User: My target is RsfS, the bacterial ribosomal silencing factor. What site does my antibody Fv face?

Target: MQGTELQQFVIDKLEDSKAQDIVSIDVRGKSNITDCMVICTGTSNRHLMSVAHNLVDDCREAGIMPLGVEGQGISDWIIVDLGELMVHVMQEDSRRMYELEKLWS

Starting Fv: VH: QVQLVQSGAEVKKPGASVKVSCKASGYTSLLDLYNWMRQAPGQGLEWMGWILLVVGKTTYADKFQGRVTFTLDTSISTAYMELSRLRSDDTAVYYCARNNFSTPIPMEYWGQGTLVTVSS VL: DVVMTQSPLSLPVTLGQPASISCRSSQSLVYPSGRNYLHWYLQKPGQSPQLLIYLASNRYSGVPDRFSGSGSGTDFTLKISRVEAEDVGVYYCMQSRQRPFTFGQGTKLEIK

The predicted pose of the binder on its target:
Amino acid sequence: MQGTELQQFVIDKLEDSKAQDIVSIDVRGKSNITDCMVICTGTSNRHLMSVAHNLVDDCREAGIMPLGVEGQGISDWIIVDLGELMVHVMQEDSRRMYELEKLWS
Amino acid sequence: QVQLVQSGAEVKKPGASVKVSCKASGYTSLLDLYNWMRQAPGQGLEWMGWILLVVGKTTYADKFQGRVTFTLDTSISTAYMELSRLRSDDTAVYYCARNNFSTPIPMEYWGQGTLVTVSS
Amino acid sequence: DVVMTQSPLSLPVTLGQPASISCRSSQSLVYPSGRNYLHWYLQKPGQSPQLLIYLASNRYSGVPDRFSGSGSGTDFTLKISRVEAEDVGVYYCMQSRQRPFTFGQGTKLEIK
């Protein structure tokens, strides 16, 4: 599963977990670490953990092995690294503070 | 624990540039960032900006925009701050500080500081 | 820029007595979560700053419980219930609500 199929799979799973304000940003030619960033918001630290955990489980069930997960535990920002796609699950405070969408706009 | 070791003191003339290094020992995380601060003799602390590891992008405080550059060499876990067109009022101790922004703990680990003296 | 104002700037204290440092910001430091992005640092003589309190009231790991932080919005306080010799140095509040991040002027605590 690659490209736009992977992107849609991820978006669908984030929606299933009730993640908010899901945004997809194409960063090809602007980032050396991935092709696409998917950014979403959780409503609490526990919700962030649930969103990330469910995504990782859904990826594994679909035969997609995450390259890494950063920010496990009590966190304001969790990254699920799928290689060509990085998923950023953030509390609203962190999303506003670091403005990842604006770094590549 | 994370340790940050900065390069040694420097003496520069007005108009020159200085590049301060900040080497981290311990671990690598995409959620880390480096802040840069300075402290003029007998003065308080001033934030200069940051560089985010996850996106490789910088933010500079307006005061330093156009004169300062932050870079990374991730292969040796080192951040750099370069300040150009130095003036005598740039004499200060320059600090790097690192935090992991998966937690709300800012500027958790600090380097020992690098004295930069600008004199004619 | 958010201006951070500390009071007092010089704080001589008798060993074993309490101390209190005030920090006021020119703008509210509250984010939507209700958190206050105000932090306290101690710079001991000849050392780098070290974190004491984050998000107004949370003690950083290893910080003695005689240190406590309180306040919200624009008014914040650091308290030391019983000053010890190792507490000597300059205390800074710092806001991370808005870039550029800004520090107070510092409060020099010394034993009289």

Reply: The heavy chain covers strand residues including the target's Met37, Glu70, Trp77 and Ile79, plus helical Tyr98. The light chain meets the helix carrying Asp93 and Met97, and loop residues Asp76 and Glu99. All structures and binding outcomes here are predicted rather than measured. Numbering runs sequentially along each chain, without an antibody scheme.

User: The first step is heavy V55Y, in CDR-H2, where valine rests against the target's Met37, Leu103 and Trp104. What happens?

Reply: The variant is predicted to bind better and becomes the baseline, the design that further edits build on. Tyrosine contacts the target's Ile33, Met37, Met86, His88 and Trp104, and hydrogen-bonds to His88. Its ring probably fills this largely hydrophobic patch more fully, while its hydroxyl finds a polar partner.

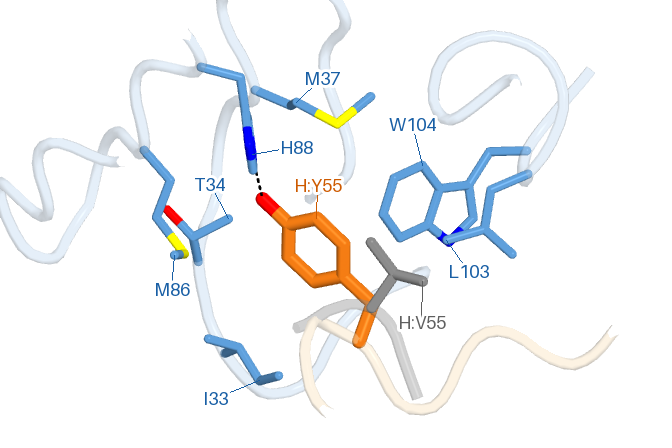
Heavy V55Y, with the old side chain gray, the new one orange and target residues, including Met37, His88 and Trp104, blue. The close-ups each come from a single predicted structure, whose polar contacts are dashed; only those that persist from model to model count as bonds in the text.

User: Heavy Val54 touches the target's Trp77 and Ile79. What about V54W?

Reply: It scores below the baseline. Tryptophan reaches the target's Ile33, Glu70, Ile79 and Met86, but heavy Ser29 and Leu30 lose Glu70, and heavy Leu31 loses Trp77. The bulky ring seems to displace neighboring CDR-H1.

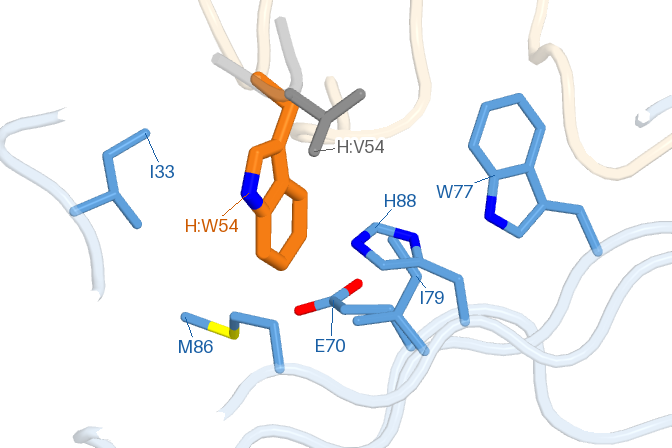
Heavy V54W among target Ile33, Glu70, Trp77 and Ile79.

User: And heavy K57I, where lysine lies against the target's Leu103?

Reply: That edit is predicted to be neutral, so lysine stays. Isoleucine touches the same leucine, suggesting that this contact needs hydrocarbon more than charge.

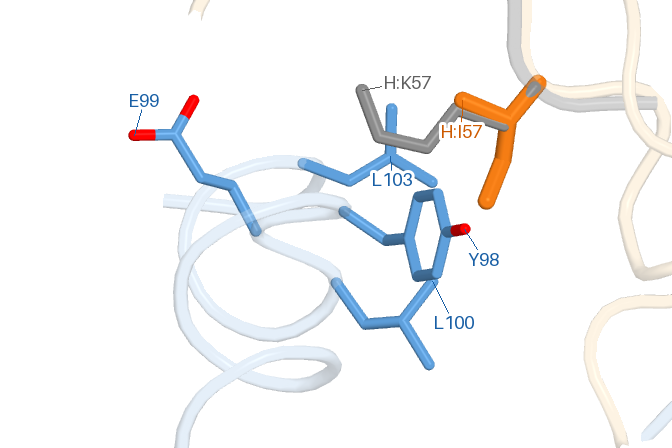
Heavy K57I beside target Leu100 and Leu103.

User: In CDR-L1, light Arg35 forms a salt bridge with the target's Asp76. How does R35I fare?

Reply: By the model, it is far less likely to bind. No reliable placement emerges, so its contacts cannot be described. Removing a positive charge beside an acidic surface is a plausible cause.

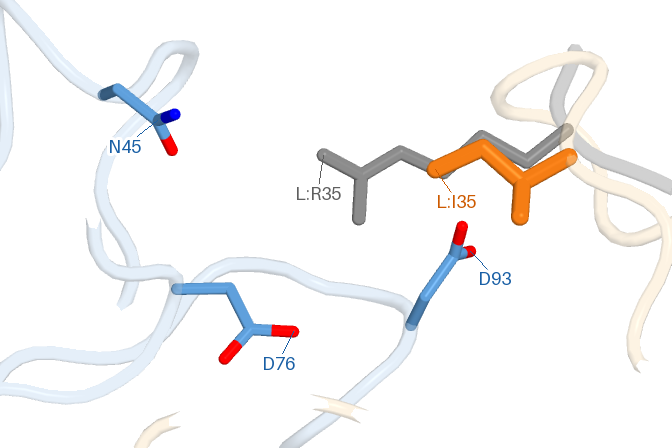
Light R35I with target Asn45, Asp76 and Asp93.

User: Light Tyr31 leans on the target's Asp93 in this baseline. What does Y31G do?

Reply: It scores about level and is not kept. Glycine only grazes Asp93, while light Pro32 picks that residue up. The target's Met97 loses light Tyr37 but gains heavy Trp50 and light Arg99. These shifts may compensate for the missing ring.

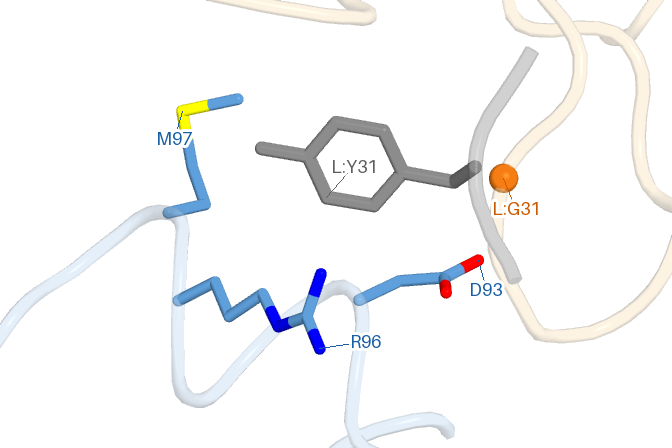
Light Y31G near target Asp93, Arg96 and Met97.

User: What if light Arg35, paired with the target's Asp76, takes the edit R35K?

Reply: Predicted binding is about the same, and arginine stays. Lysine merely brushes the target's Asp76 and Asp93. Set beside the isoleucine result, this suggests that nearby positive charge matters more than a particular salt bridge.

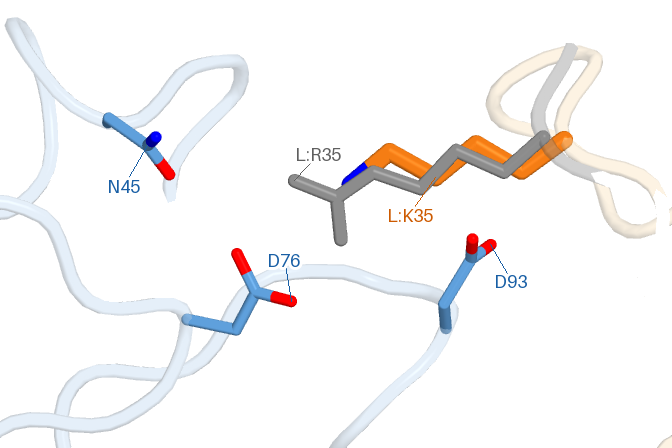
Light R35K with target Asp76 and Asp93.

User: Heavy Tyr55 sits among the target's Ile33, Met37, Met86 and Trp104 and bonds to His88. What about Y55A?

Reply: The edit is predicted to be strongly deleterious, and the model finds no dependable arrangement for the complex. A methyl group presumably leaves the patch unfilled, and it cannot supply the hydrogen bond.

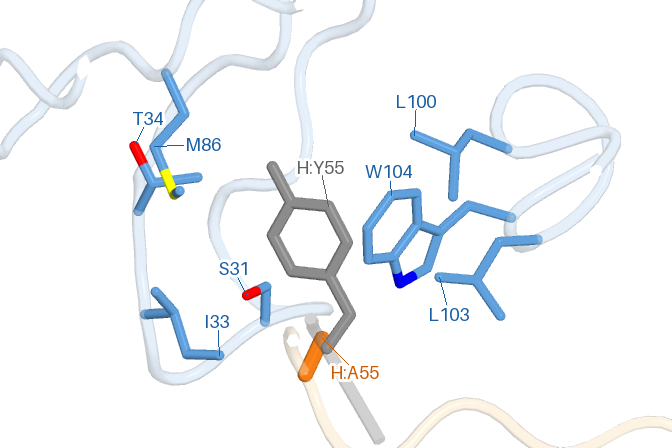
Heavy Y55A laid onto the earlier design's pose, near target Ile33, Met86 and Trp104.

User: Light Pro32 contacts the target's Glu92 and Arg96. How does P32S compare?

Reply: It scores much like the baseline, which stands. Serine trades that packing for backbone and side-chain hydrogen bonding to the target's Asp93. Target Met97 leaves light Tyr37 for heavy Trp50, light Arg99 and light Phe101. Gains and losses apparently balance.

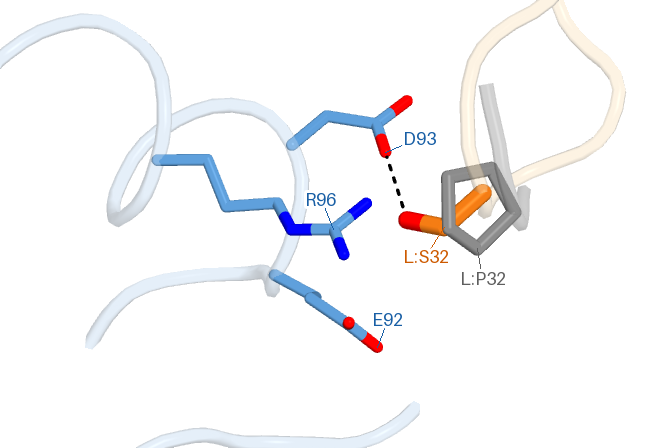
Light P32S beside target Glu92, Asp93 and Arg96.

User: And light P32M, replacing the same proline against Glu92 and Arg96?

Reply: This too is predicted to be neutral and is set aside. Methionine keeps those contacts, and its backbone bonds to the target's Asp93. Heavy Leu52 gains target Tyr98, while light Tyr37 loses target Met97. The position seems tolerant of quite different side chains.

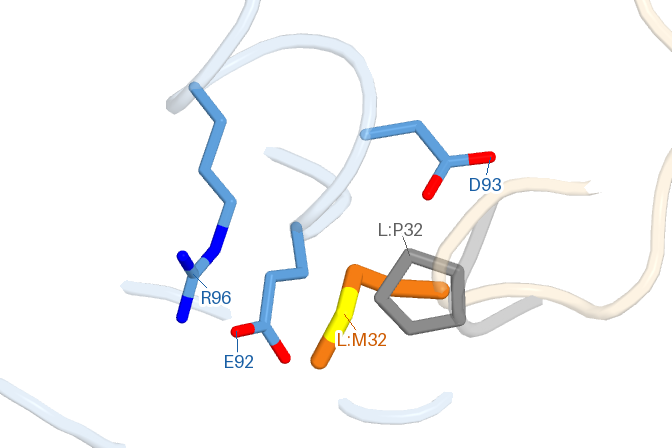
Light P32M beside target Glu92, Asp93 and Arg96.

User: In CDR-L3, light Ser96 just skims the target's Met97. What comes of S96R?

Reply: Predicted binding hardly moves, so serine remains. Arginine lies against Met97 and hydrogen-bonds to the target's Tyr98, and heavy Tyr55 gains target Leu100. The cost of confining a flexible, charged side chain may cancel these gains.

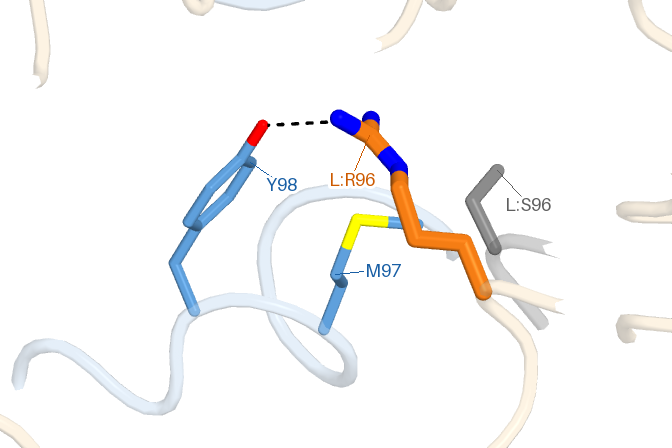
Light S96R with target Met97 and Tyr98.

User: Light Tyr37 touches the target's Asp93 and Met97, hydrogen-bonding to the aspartate. What about Y37N?

Reply: It is predicted to bind more weakly. Asparagine makes no lasting target contact. Hydrogen bonds from light Ser33 to target Asp93 and heavy Ser102 to target Asp76 also go, as does light Pro32's contact with target Glu92. Despite new packing elsewhere on the target's Met97 and Tyr98, the shorter side chain seems unable to steady the surrounding loops.

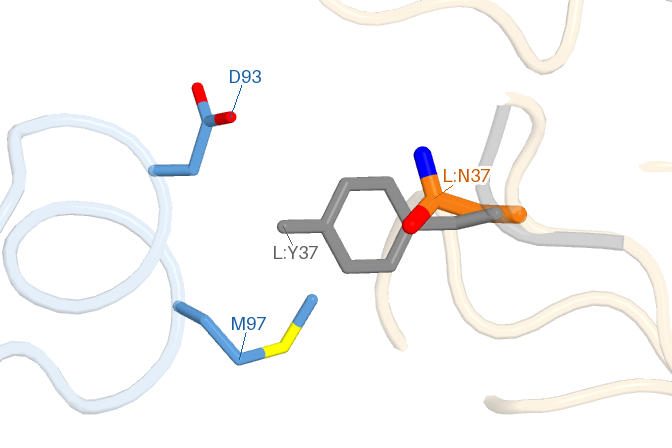
Light Y37N near target Asp93 and Met97.

User: How about heavy Y55W, replacing the tyrosine that bonds to the target's His88 in the Met37 patch?

Reply: It scores far below the baseline. Tryptophan contacts the target's Met37, His88, Leu100 and Trp104, but loses Ile33, Met86 and the hydrogen bond. With valine and alanine also trailing tyrosine, shape and hydroxyl placement probably count for more than sheer bulk.

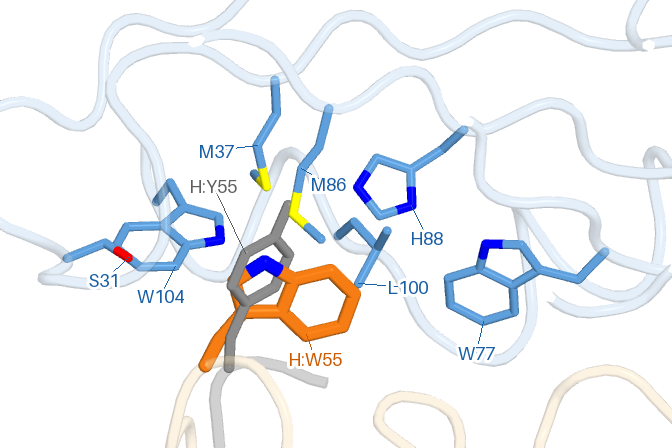
Heavy Y55W among target Met37, His88, Leu100 and Trp104.

User: Heavy Ser29, in CDR-H1, hydrogen-bonds to the target's Glu70. What does S29N do?

Reply: By the model, it is about as likely to bind, and serine stays. Asparagine scarcely reaches Glu70, so that bond probably contributes little.

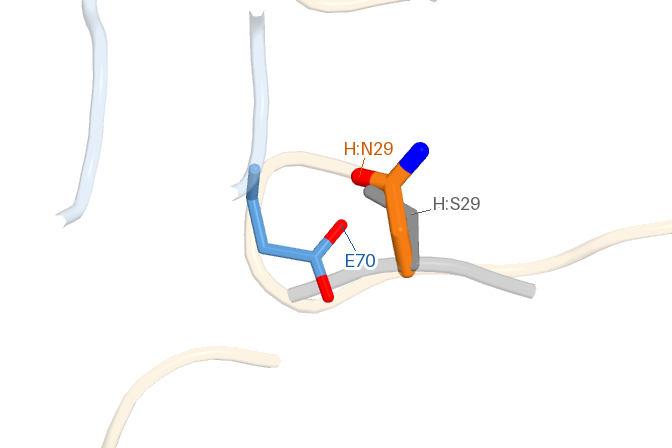
Heavy S29N beside target Glu70.

User: Light Arg97, in CDR-L3, has no persistent target contact. What happens with R97V?

Reply: The variant is predicted to bind more tightly and becomes the baseline, alongside heavy V55Y. Valine makes no persistent contact either, but light Arg35 gains a salt bridge to the target's Asp93. The effect may be indirect, through loop shape or charge; contacts at the edited position do not explain it.

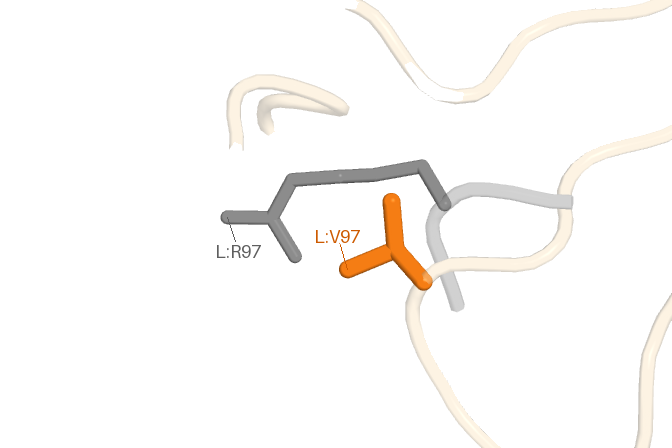
Light R97V, with no target residue close enough to draw.

User: Light Tyr31 now rests on the target's Asp93, Arg96 and Met97. How does Y31R fare?

Reply: It is predicted to bind far worse. Arginine keeps only Asp93. Light Pro32 loses the target's Glu92 and Arg96, and heavy Lys57 loses Trp104, despite gains elsewhere on target Met97 and Leu100. Since glycine is tolerated on the earlier baseline, arginine itself is the likelier problem, perhaps through repulsion from the target's Arg96.

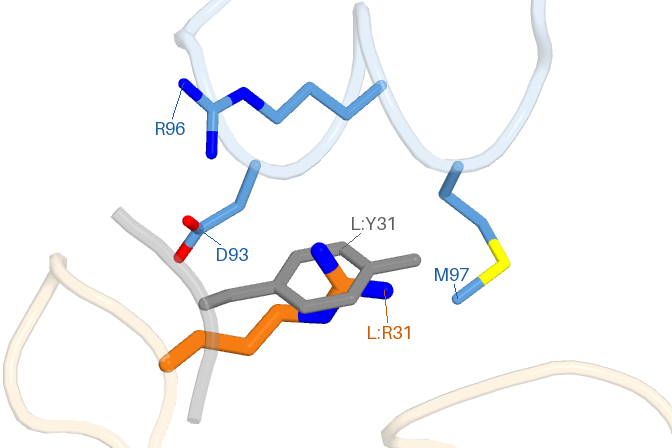
Light Y31R near target Asp93, Arg96 and Met97.

User: In CDR-H3, heavy Phe101 sits against the target's Trp77 and Tyr98. What about F101A?

Reply: It scores far above the baseline and is carried forward. Alanine touches the same aromatic residues, and heavy Tyr55 gains target Leu100. The smaller side chain may relieve crowding, though so modest a change in contacts does not explain the size of the effect.

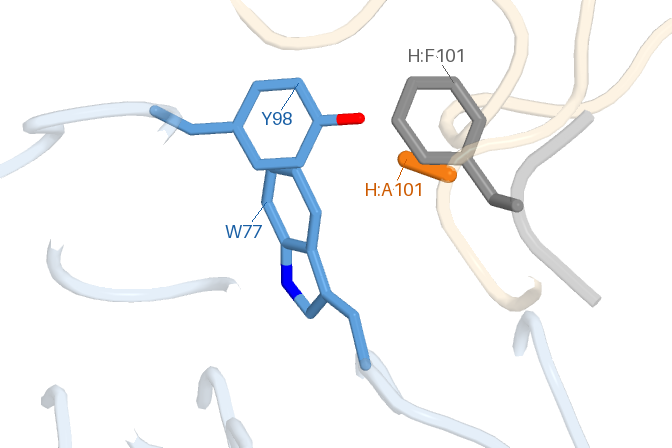
Heavy F101A beside target Trp77 and Tyr98.

User: Heavy Ser102 hydrogen-bonds through its backbone to the target's Ser75 and Asp76. What does S102N change?

Reply: This step is predicted to be neutral, so serine is retained. Asparagine keeps the backbone pairing with Asp76, loses the Ser75 bond and touches the target's Gly71. Main-chain pairing plausibly depends little on which side chain is present.

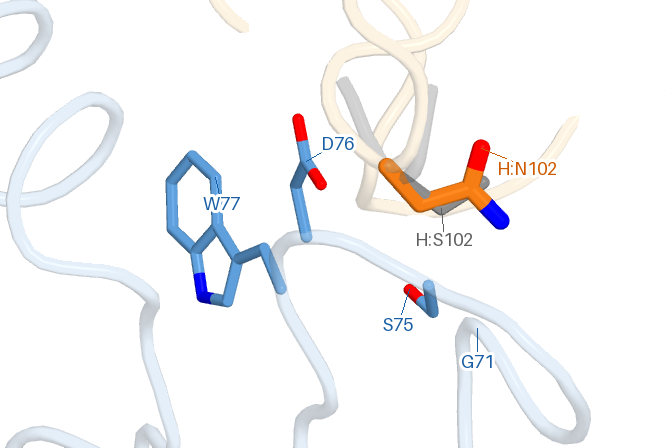
Heavy S102N with target Gly71, Ser75 and Asp76.

User: Which design is best overall?

Reply: The one combining heavy V55Y, light R97V and heavy F101A. It is predicted to bind far better than the start, with a confidently modelled interface.

Final Fv: VH: QVQLVQSGAEVKKPGASVKVSCKASGYTSLLDLYNWMRQAPGQGLEWMGWILLVYGKTTYADKFQGRVTFTLDTSISTAYMELSRLRSDDTAVYYCARNNASTPIPMEYWGQGTLVTVSS VL: DVVMTQSPLSLPVTLGQPASISCRSSQSLVYPSGRNYLHWYLQKPGQSPQLLIYLASNRYSGVPDRFSGSGSGTDFTLKISRVEAEDVGVYYCMQSVQRPFTFGQGTKLEIK

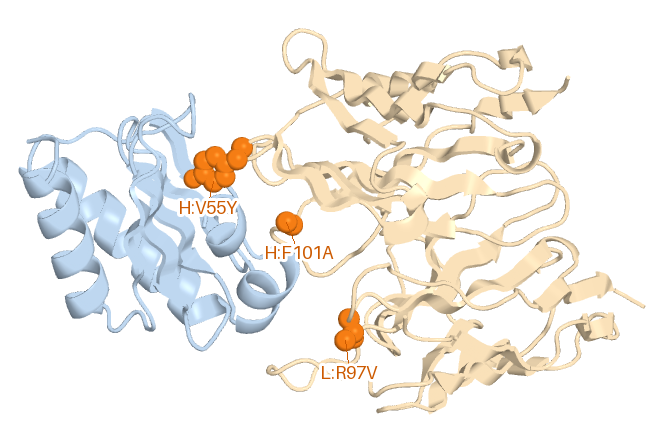
The whole final complex, with the target pale blue, the binder pale orange and side chains that differ from the start as orange spheres.

User: What does this target want from a binder?

Reply: On the heavy chain, the predictions favor tyrosine at 55, filling the patch around the target's Met37, Met86 and Trp104 and bonding to His88. Around the target's Trp77 and Tyr98, they favor compact hydrophobic residues: alanine at heavy 101 and valine at heavy 54. On the light chain, they favor a positive charge at 35 near the target's Asp76 and Asp93, tyrosine at 37 reaching Asp93 and Met97, and valine over arginine at 97. Heavy 29, 57 and 102 and light 32 and 96 tolerate the edits tried, without predicted gain.

The predictions argue against tryptophan at heavy 54 or 55, alanine at heavy 55, isoleucine at light 35, asparagine at light 37, and arginine at light 31, beside the target's own Arg96.